Engineer: The target is an HTH gntR-type domain-containing protein from Bacillota: MLIFLSPQNPIPFYQQIVEQIRNKICSGEMEPHEALPSIRQLAKELTTSVITTKRAYEELEREGLIYTRAGKGSFVSPVDKAARRKAALNALEVRLRGILEEAIASGIEPDEVKDVFLYVLEELRRQ

The starting nanobody is: EVQLVESGGGVVQPGGSLRLSCVASRISVSILSMAWYRQTPGNQRDWLATILRNGNTQYADSVKGRFTVSRDNAKNTVYLQMNSLRPEDTALYYCRDSDLGYWGQGTLVTVSS

Here is the predicted structure of the unmutated complex.
């Protein structure tokens, strides 16, 4: 599982883990009922404490994104299809806003941005 | 619950030095990455330095070469040694547990002639 911790980020490590796992679950990178690494395995991979990874899994469970079976480990919860779609659309909006802001700052006109967007979208529709 | 208590703040002249302490309770600093931040009125808290769990240190460019973060596991304490202090270093200084996100109450440092 690829997770990156930033020591200078004001967001604490456990929350950085929560955010990255949430994104993997909501994007579909992790399947429903897929096993997560144990808290000890993840702490070793991230060079952090078990306290940190335990806290992250507790938060994910409170959010309903994972469930725990005693003696068996933690697993991805199935998420509501409408909620997953809404989260994906929100993430798309954030990324598009950043891209569009950069393009406009570089002197690209909004009509040019629109034409590029439609060209790319039509190309993707053809597979 | 984790508690962090900063101390060692005070008034110092420009060019002077000061050592801040952060004592942790209910958790060992040896298993944590610990950080120092500072805040001036009306501004967000600025990251200054981190000592990672493995002992490696990182510093913001604004304090690199002047500030040193260190840890004494026997005293369950993290230190910030501040040298060559400047008036713009005047701020409320906070200790932070980077892993779980607990903050101390802050200790005031004033650098003035």
């Amino acid at each position: 599982m690829l997770i990156f911790l930033s020591p200078q980020n004001p967001i604490p490590f456990y929350q950085q883990i929560v955010e990255q796992i949430r994104n993997k679950i909501c994007s579909g990178e992790m399947e429903p009922h897929e096993a997560l690494p144990s808290i000890r395995q993840l702490a070793k991979e991230l060079t952090t404490s078990v306290i940190t990874t335990k806290r992250a899994y507790e938060e994910l469970e409170r959010e309903g994104l994972i469930y725990t079976r005693a003696g068996k480990g933690s697993f991805v919860s199935p998420v509501d299809k409408a909620a997953r779609r809404k989260a994906a659309l929100n993430a798309l909006e954030v990324r598009l806003r950043g891209i569009l802001e950069e393009a406009i700052a570089s002197g690209i006109e909004p009509d040019e941005v629109k034409d590029v967007f439609l060209y790319v979208l039509e190309e993707l529709r053809r597979q | 619950e984790v508690q962090l208590v900063e101390s060692g703040g005070g008034v110092v002249q420009p060019g002077g030095s000061l050592r801040l302490s952060c004592v942790a309770s209910r958790i060992s600093v040896s298993i944590l990455s610990m950080a120092w931040y500072r805040q001036t009125p009306g501004n967000q808290r600025d990251w200054l330095a981190t000592i990672l769990r493995n002992g490696n240190t990182q510093y913001a460019d604004s304090v690199k070469g002047r500030f040193t973060v260190s840890r004494d596991n026997a005293k369950n304490t993290v230190y910030l040694q501040m040298n060559s202090l400047r008036p713009e270093d005047t701020a409320l200084y906070y200790c932070r547990d980077s892993d779980l996100g607990y903050w101390g109450q802050g200790t005031l440092v004033t650098v003035s002639s």

Analyst: Structures and binding changes alike are computational predictions, not measurements.

Engineer: Numbering each chain sequentially, does the binder's CDR1 mutant Ile31Leu show enhanced affinity?

Analyst: No, predicted affinity is comparable. Either side chain only grazes target Ser49 and Ile51. Binder Ile27 and Arg53 gain packing without evident benefit, so the starting design remains the parent.

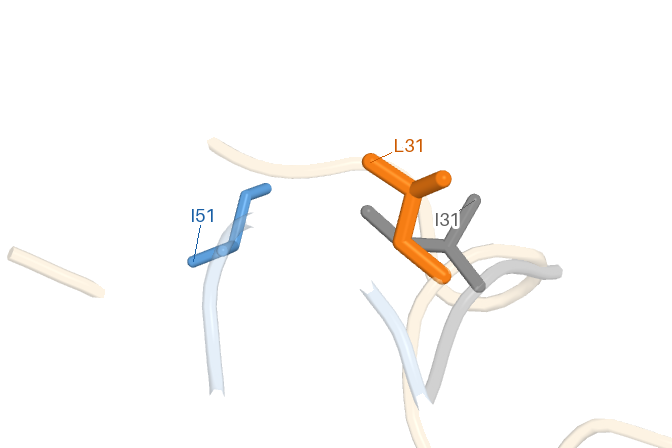
Ile31Leu beside target Ile51, with the old side chain gray, the new one orange and target residues blue. Throughout, dashed lines are the polar contacts of just the one model drawn; a bond that most other predictions lack is treated as absent in the text.

Engineer: Is Arg96Tyr, in CDR3, a help, a hindrance or neither?

Analyst: A predicted help, and it becomes the parent. Tyrosine keeps arginine's hydrogen bond to the backbone of target Pro10 and adds packing against it, plausibly because aromatic rings suit proline. Elsewhere, binder Tyr37 gains a hydrogen bond to target Gln8's backbone and binder Asn54 meets target Thr47, while binder Leu100 leaves target Ile51.

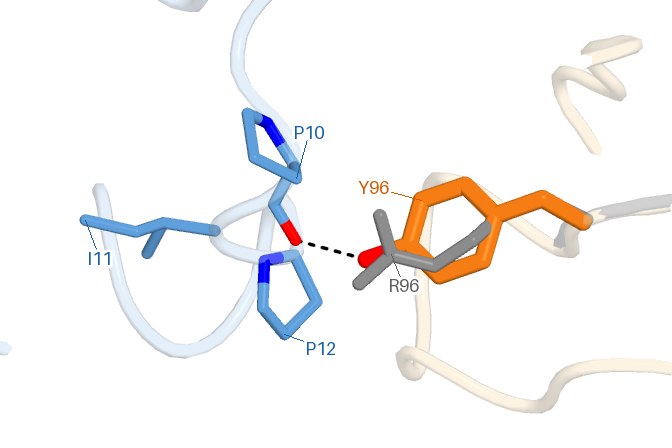
Arg96Tyr near target Pro10, Ile11 and Pro12, with the old binder overlaid on the new pose.

Engineer: Predict the effect of Tyr96Lys on complex formation.

Analyst: It is predicted to be disfavoured, so tyrosine stays. Lysine also hydrogen-bonds to and rests against target Pro10, so the contacts alone don't explain the loss. A rigid ring may fit better than a flexible, charged chain.

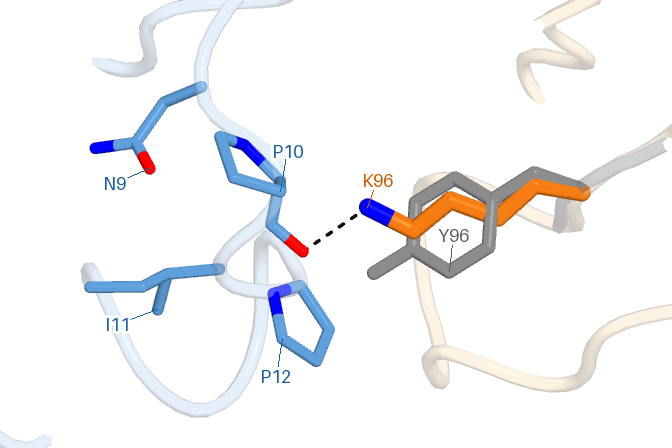
Tyr96Lys near target Asn9 through Pro12, with the old binder overlaid on the new pose.

Engineer: Summarise the binding consequence of Asp99Gln in CDR3.

Analyst: Greatly reduced binding is predicted. The parent's aspartate pairs its backbone with those of target Phe13 and Tyr14, lies against Phe13 and Thr52, and hydrogen-bonds to Thr48 and Thr52. The mutant cannot be placed reliably; glutamine may be too long, and lacks the charge.

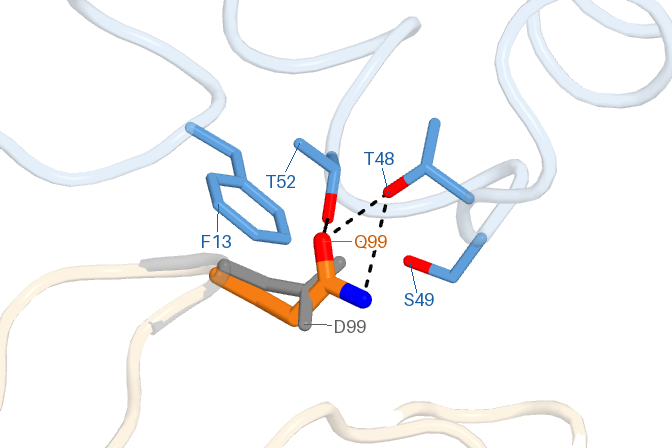
Asp99Gln with target Phe13, Thr48, Ser49 and Thr52.

Engineer: Does Thr50Met, in CDR2, weaken or strengthen the grip?

Analyst: Neither, the modelled grip is essentially unchanged, and threonine stays. Both residues sit against target Pro7, though the mutant loses the hydrogen bond to target Gln8 and the contact with target Thr47.

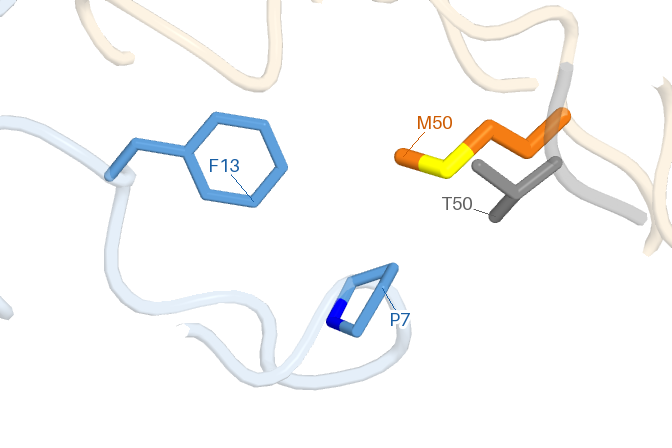
Thr50Met with target Pro7 and Phe13.

Engineer: How's binding affected by Arg53Glu in CDR2?

Analyst: Negatively, in the prediction. Arginine lies against target Thr48 and Ser49, whereas glutamate scarcely reaches Thr48. The lost packing probably matters.

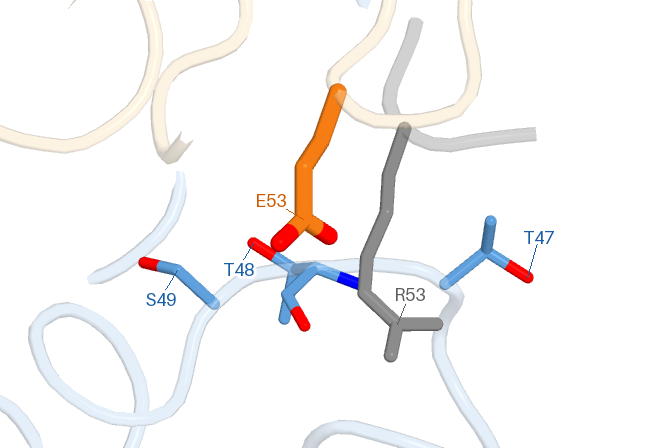
Arg53Glu with target Thr47, Thr48 and Ser49.

Engineer: Does Ile31Val show enhanced affinity over the parent?

Analyst: No, computed affinity is comparable, so isoleucine stays. Valine likewise just brushes target Ser49 and Ile51, suggesting this side chain contributes little. Binder Leu100 regains target Ile51 to no clear advantage.

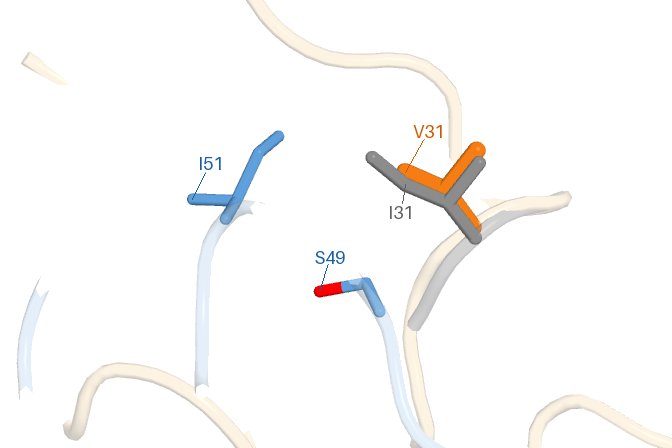
Ile31Val with target Ser49 and Ile51.

Engineer: What's your verdict on Arg53Tyr: help or hindrance?

Analyst: Neither, really, as modelled, and the parent stands. Tyrosine keeps target Thr48 and trades Ser49 for Thr47, so a positive charge seems dispensable here.

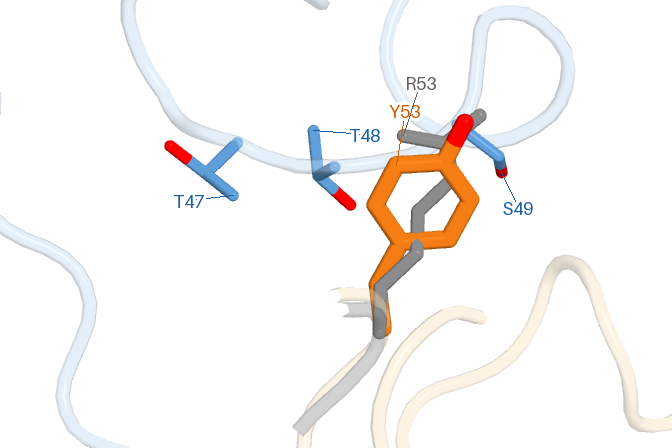
Arg53Tyr with target Thr47, Thr48 and Ser49.

Engineer: What do you predict for complex formation with Gly101Gln in CDR3?

Analyst: It is predicted to be strongly disfavoured. Glycine only skims target Pro12, yet with glutamine no dependable binding arrangement emerges. There may be no room for a side chain, or the loop may need glycine's backbone flexibility.

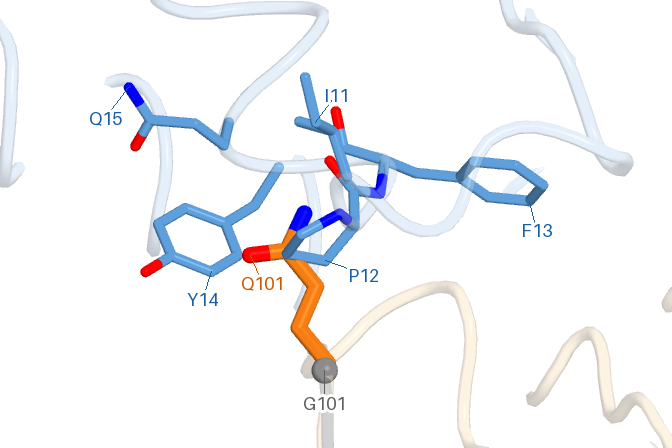
Gly101Gln overlaid on the parent's pose, near target Ile11 through Gln15.

Engineer: Sum up what Asp99Gly does to binding.

Analyst: Predicted binding falls sharply. Glycine preserves the backbone pairing with target Phe13 and Tyr14, but loses aspartate's packing and its hydrogen bonds to target Thr48 and Thr52. Backbone pairing alone appears insufficient.

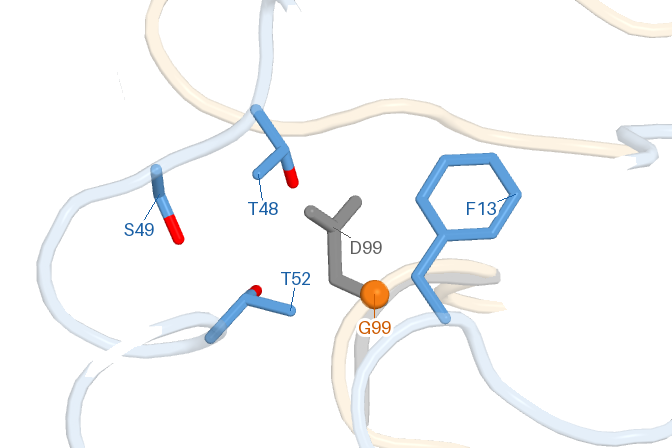
Asp99Gly with target Phe13, Thr48, Ser49 and Thr52.

Engineer: Is the grip weaker or stronger with Gly101Asp?

Analyst: Far weaker, by prediction. Glycine's faint touch on target Pro12 gives way to an uncertain placement. Neutral glutamine fares similarly, which points to crowding or backbone shape more than charge.

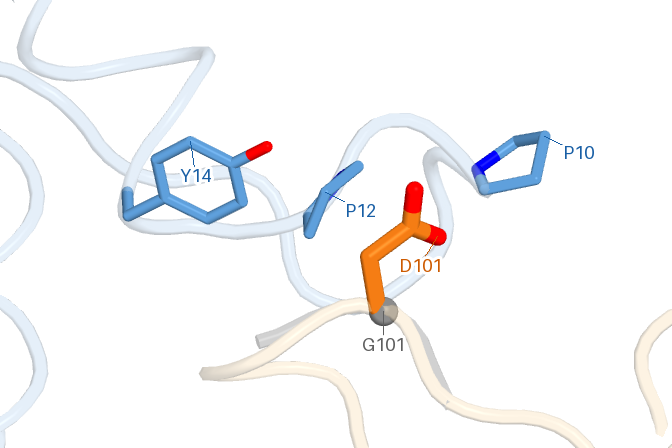
Gly101Asp overlaid on the parent's pose, near target Pro10, Pro12 and Tyr14.

Engineer: How does Arg53Leu affect binding?

Analyst: Positively, as computed, and Leu53 joins Tyr96 in the parent. Leucine keeps target Thr48 but gives up Ser49, while binder Gln58 picks up target Pro7. That Gln58 contact also appears with Arg53Tyr, so a likelier reason is that a compact, nonpolar side chain suits the methyl group of target Thr48.

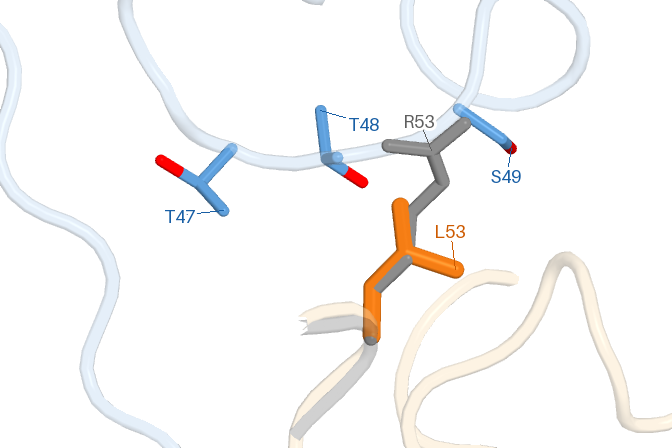
Arg53Leu with target Thr47, Thr48 and Ser49.

Engineer: Does Thr50Val enhance affinity over this parent?

Analyst: Yes, predicted affinity is enhanced, and the substitution is carried forward. Valine meets target Pro7 as threonine does, although binder Gln58 loses that contact. Replacing a hydroxyl with a methyl may suit the nonpolar proline ring. Methionine's lack of benefit in an earlier parent suggests shape matters too.

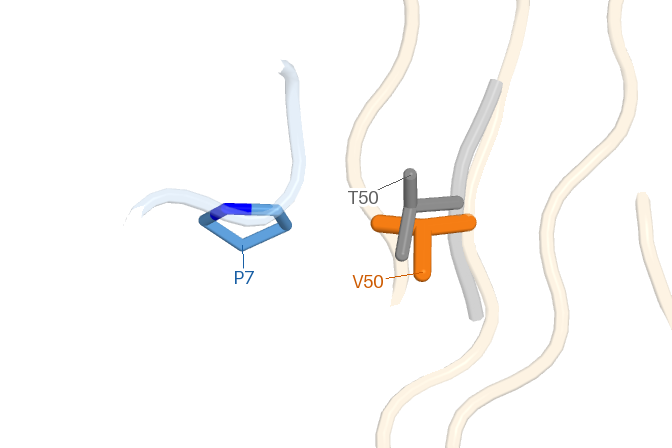
Thr50Val with target Pro7.

Engineer: Would Asp99Ile help or hinder?

Analyst: It is expected to be a major hindrance. Aspartate's network with target Phe13, Tyr14, Thr48 and Thr52 gives way to a complex too uncertain to interpret. Isoleucine's side chain cannot accept hydrogen bonds from threonine, a likely cause.

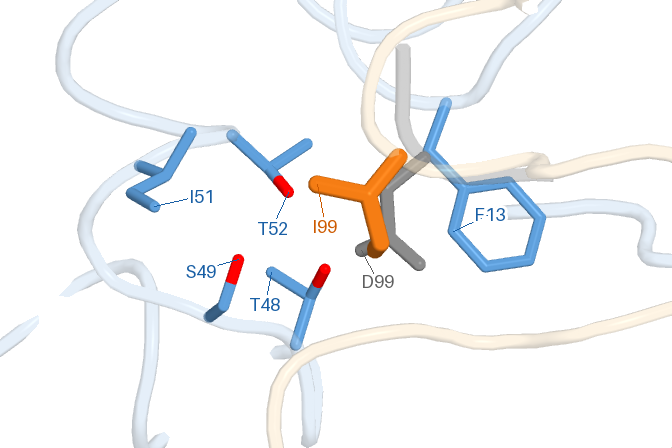
Asp99Ile overlaid on the parent's pose, near target Phe13, Thr48 and Thr52.

Engineer: Predict how Asp99Ser changes complex formation.

Analyst: It is predicted to be heavily disfavoured. Like glycine, serine retains only the backbone pairing with target Phe13 and Tyr14. Being polar is apparently not enough: bridging target Thr48 and Thr52 seems to take aspartate's reach and carboxylate.

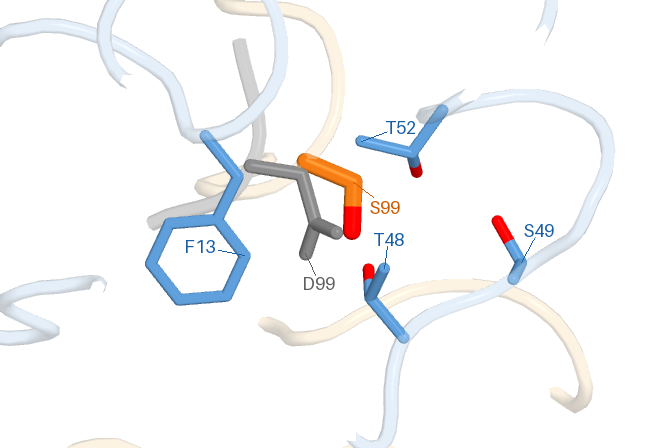
Asp99Ser with target Phe13, Thr48, Ser49 and Thr52.

Engineer: What is the binding consequence of Leu100Phe in CDR3?

Analyst: Essentially unaltered binding is predicted, so leucine stays. Leucine leans on target Arg55, and phenylalanine reaches Ile51 and Thr52 as well. However, binder Tyr37 loses its packing with target Pro10, which may offset the gain.

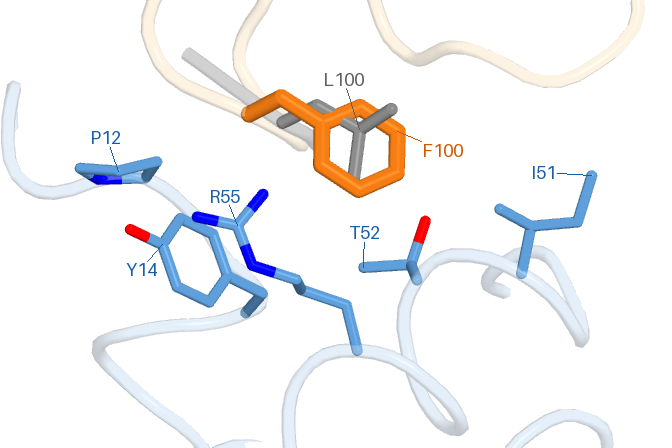
Leu100Phe with target Pro12, Tyr14, Ile51, Thr52 and Arg55.

Engineer: Does Gly101Ile loosen or tighten the grip?

Analyst: It greatly loosens the modelled grip. Where glycine sits lightly by target Pro12, isoleucine leaves the binder without a trustworthy position. Polar, charged and nonpolar replacements fare alike, suggesting that bulk itself is the problem.

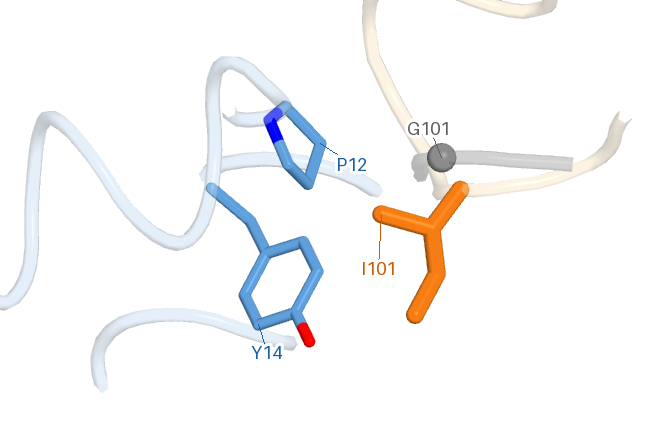
Gly101Ile overlaid on the parent's pose, near target Pro12 and Tyr14.

Engineer: How's binding affected by Leu100Val?

Analyst: Very negatively, in the prediction. Leucine's packing against target Arg55 dwindles to glancing contact with Pro12, Tyr14, Ile51 and Arg55. Since phenylalanine is tolerated, valine is probably too short.

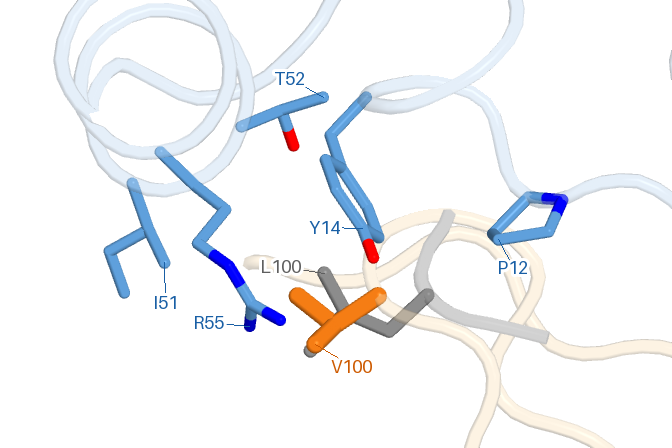
Leu100Val with target Pro12, Tyr14, Ile51, Thr52 and Arg55.

Engineer: Which design is best overall?

Analyst: The one carrying Thr50Val, Arg53Leu and Arg96Tyr, which has a confidently modelled interface and is predicted to bind far better than the start. Its sequence is: EVQLVESGGGVVQPGGSLRLSCVASRISVSILSMAWYRQTPGNQRDWLAVILLNGNTQYADSVKGRFTVSRDNAKNTVYLQMNSLRPEDTALYYCYDSDLGYWGQGTLVTVSS

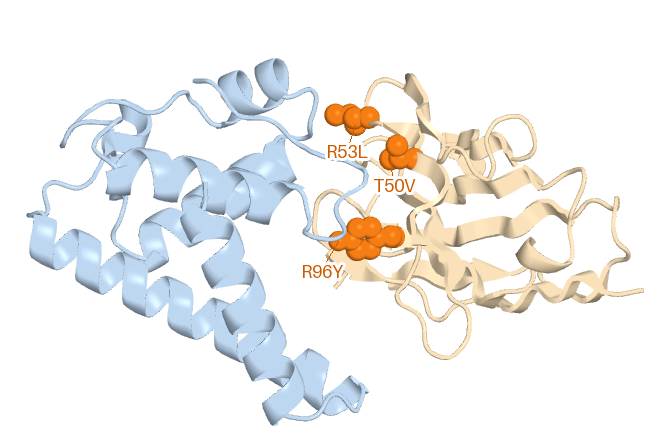
The final complex, with the target pale blue, the binder pale orange and the substituted side chains as orange spheres.

Engineer: What does this target want from a binder?

Analyst: The predictions favour a CDR3 that pairs its backbone with target Phe13 and Tyr14. Within it, they favour Asp99 to bridge target Thr48 and Thr52, leucine or phenylalanine at 100 to reach target Arg55, and glycine at 101. Against the target's loops, they prefer uncharged, well-fitting binder side chains: Tyr96 on Pro10, Val50 on Pro7 and Leu53 on Thr48. Binder position 31 accepts isoleucine, leucine or valine. The substitutions to avoid are those that replace binder Asp99 or Gly101, shorten Leu100, or put lysine at 96 or glutamate at 53.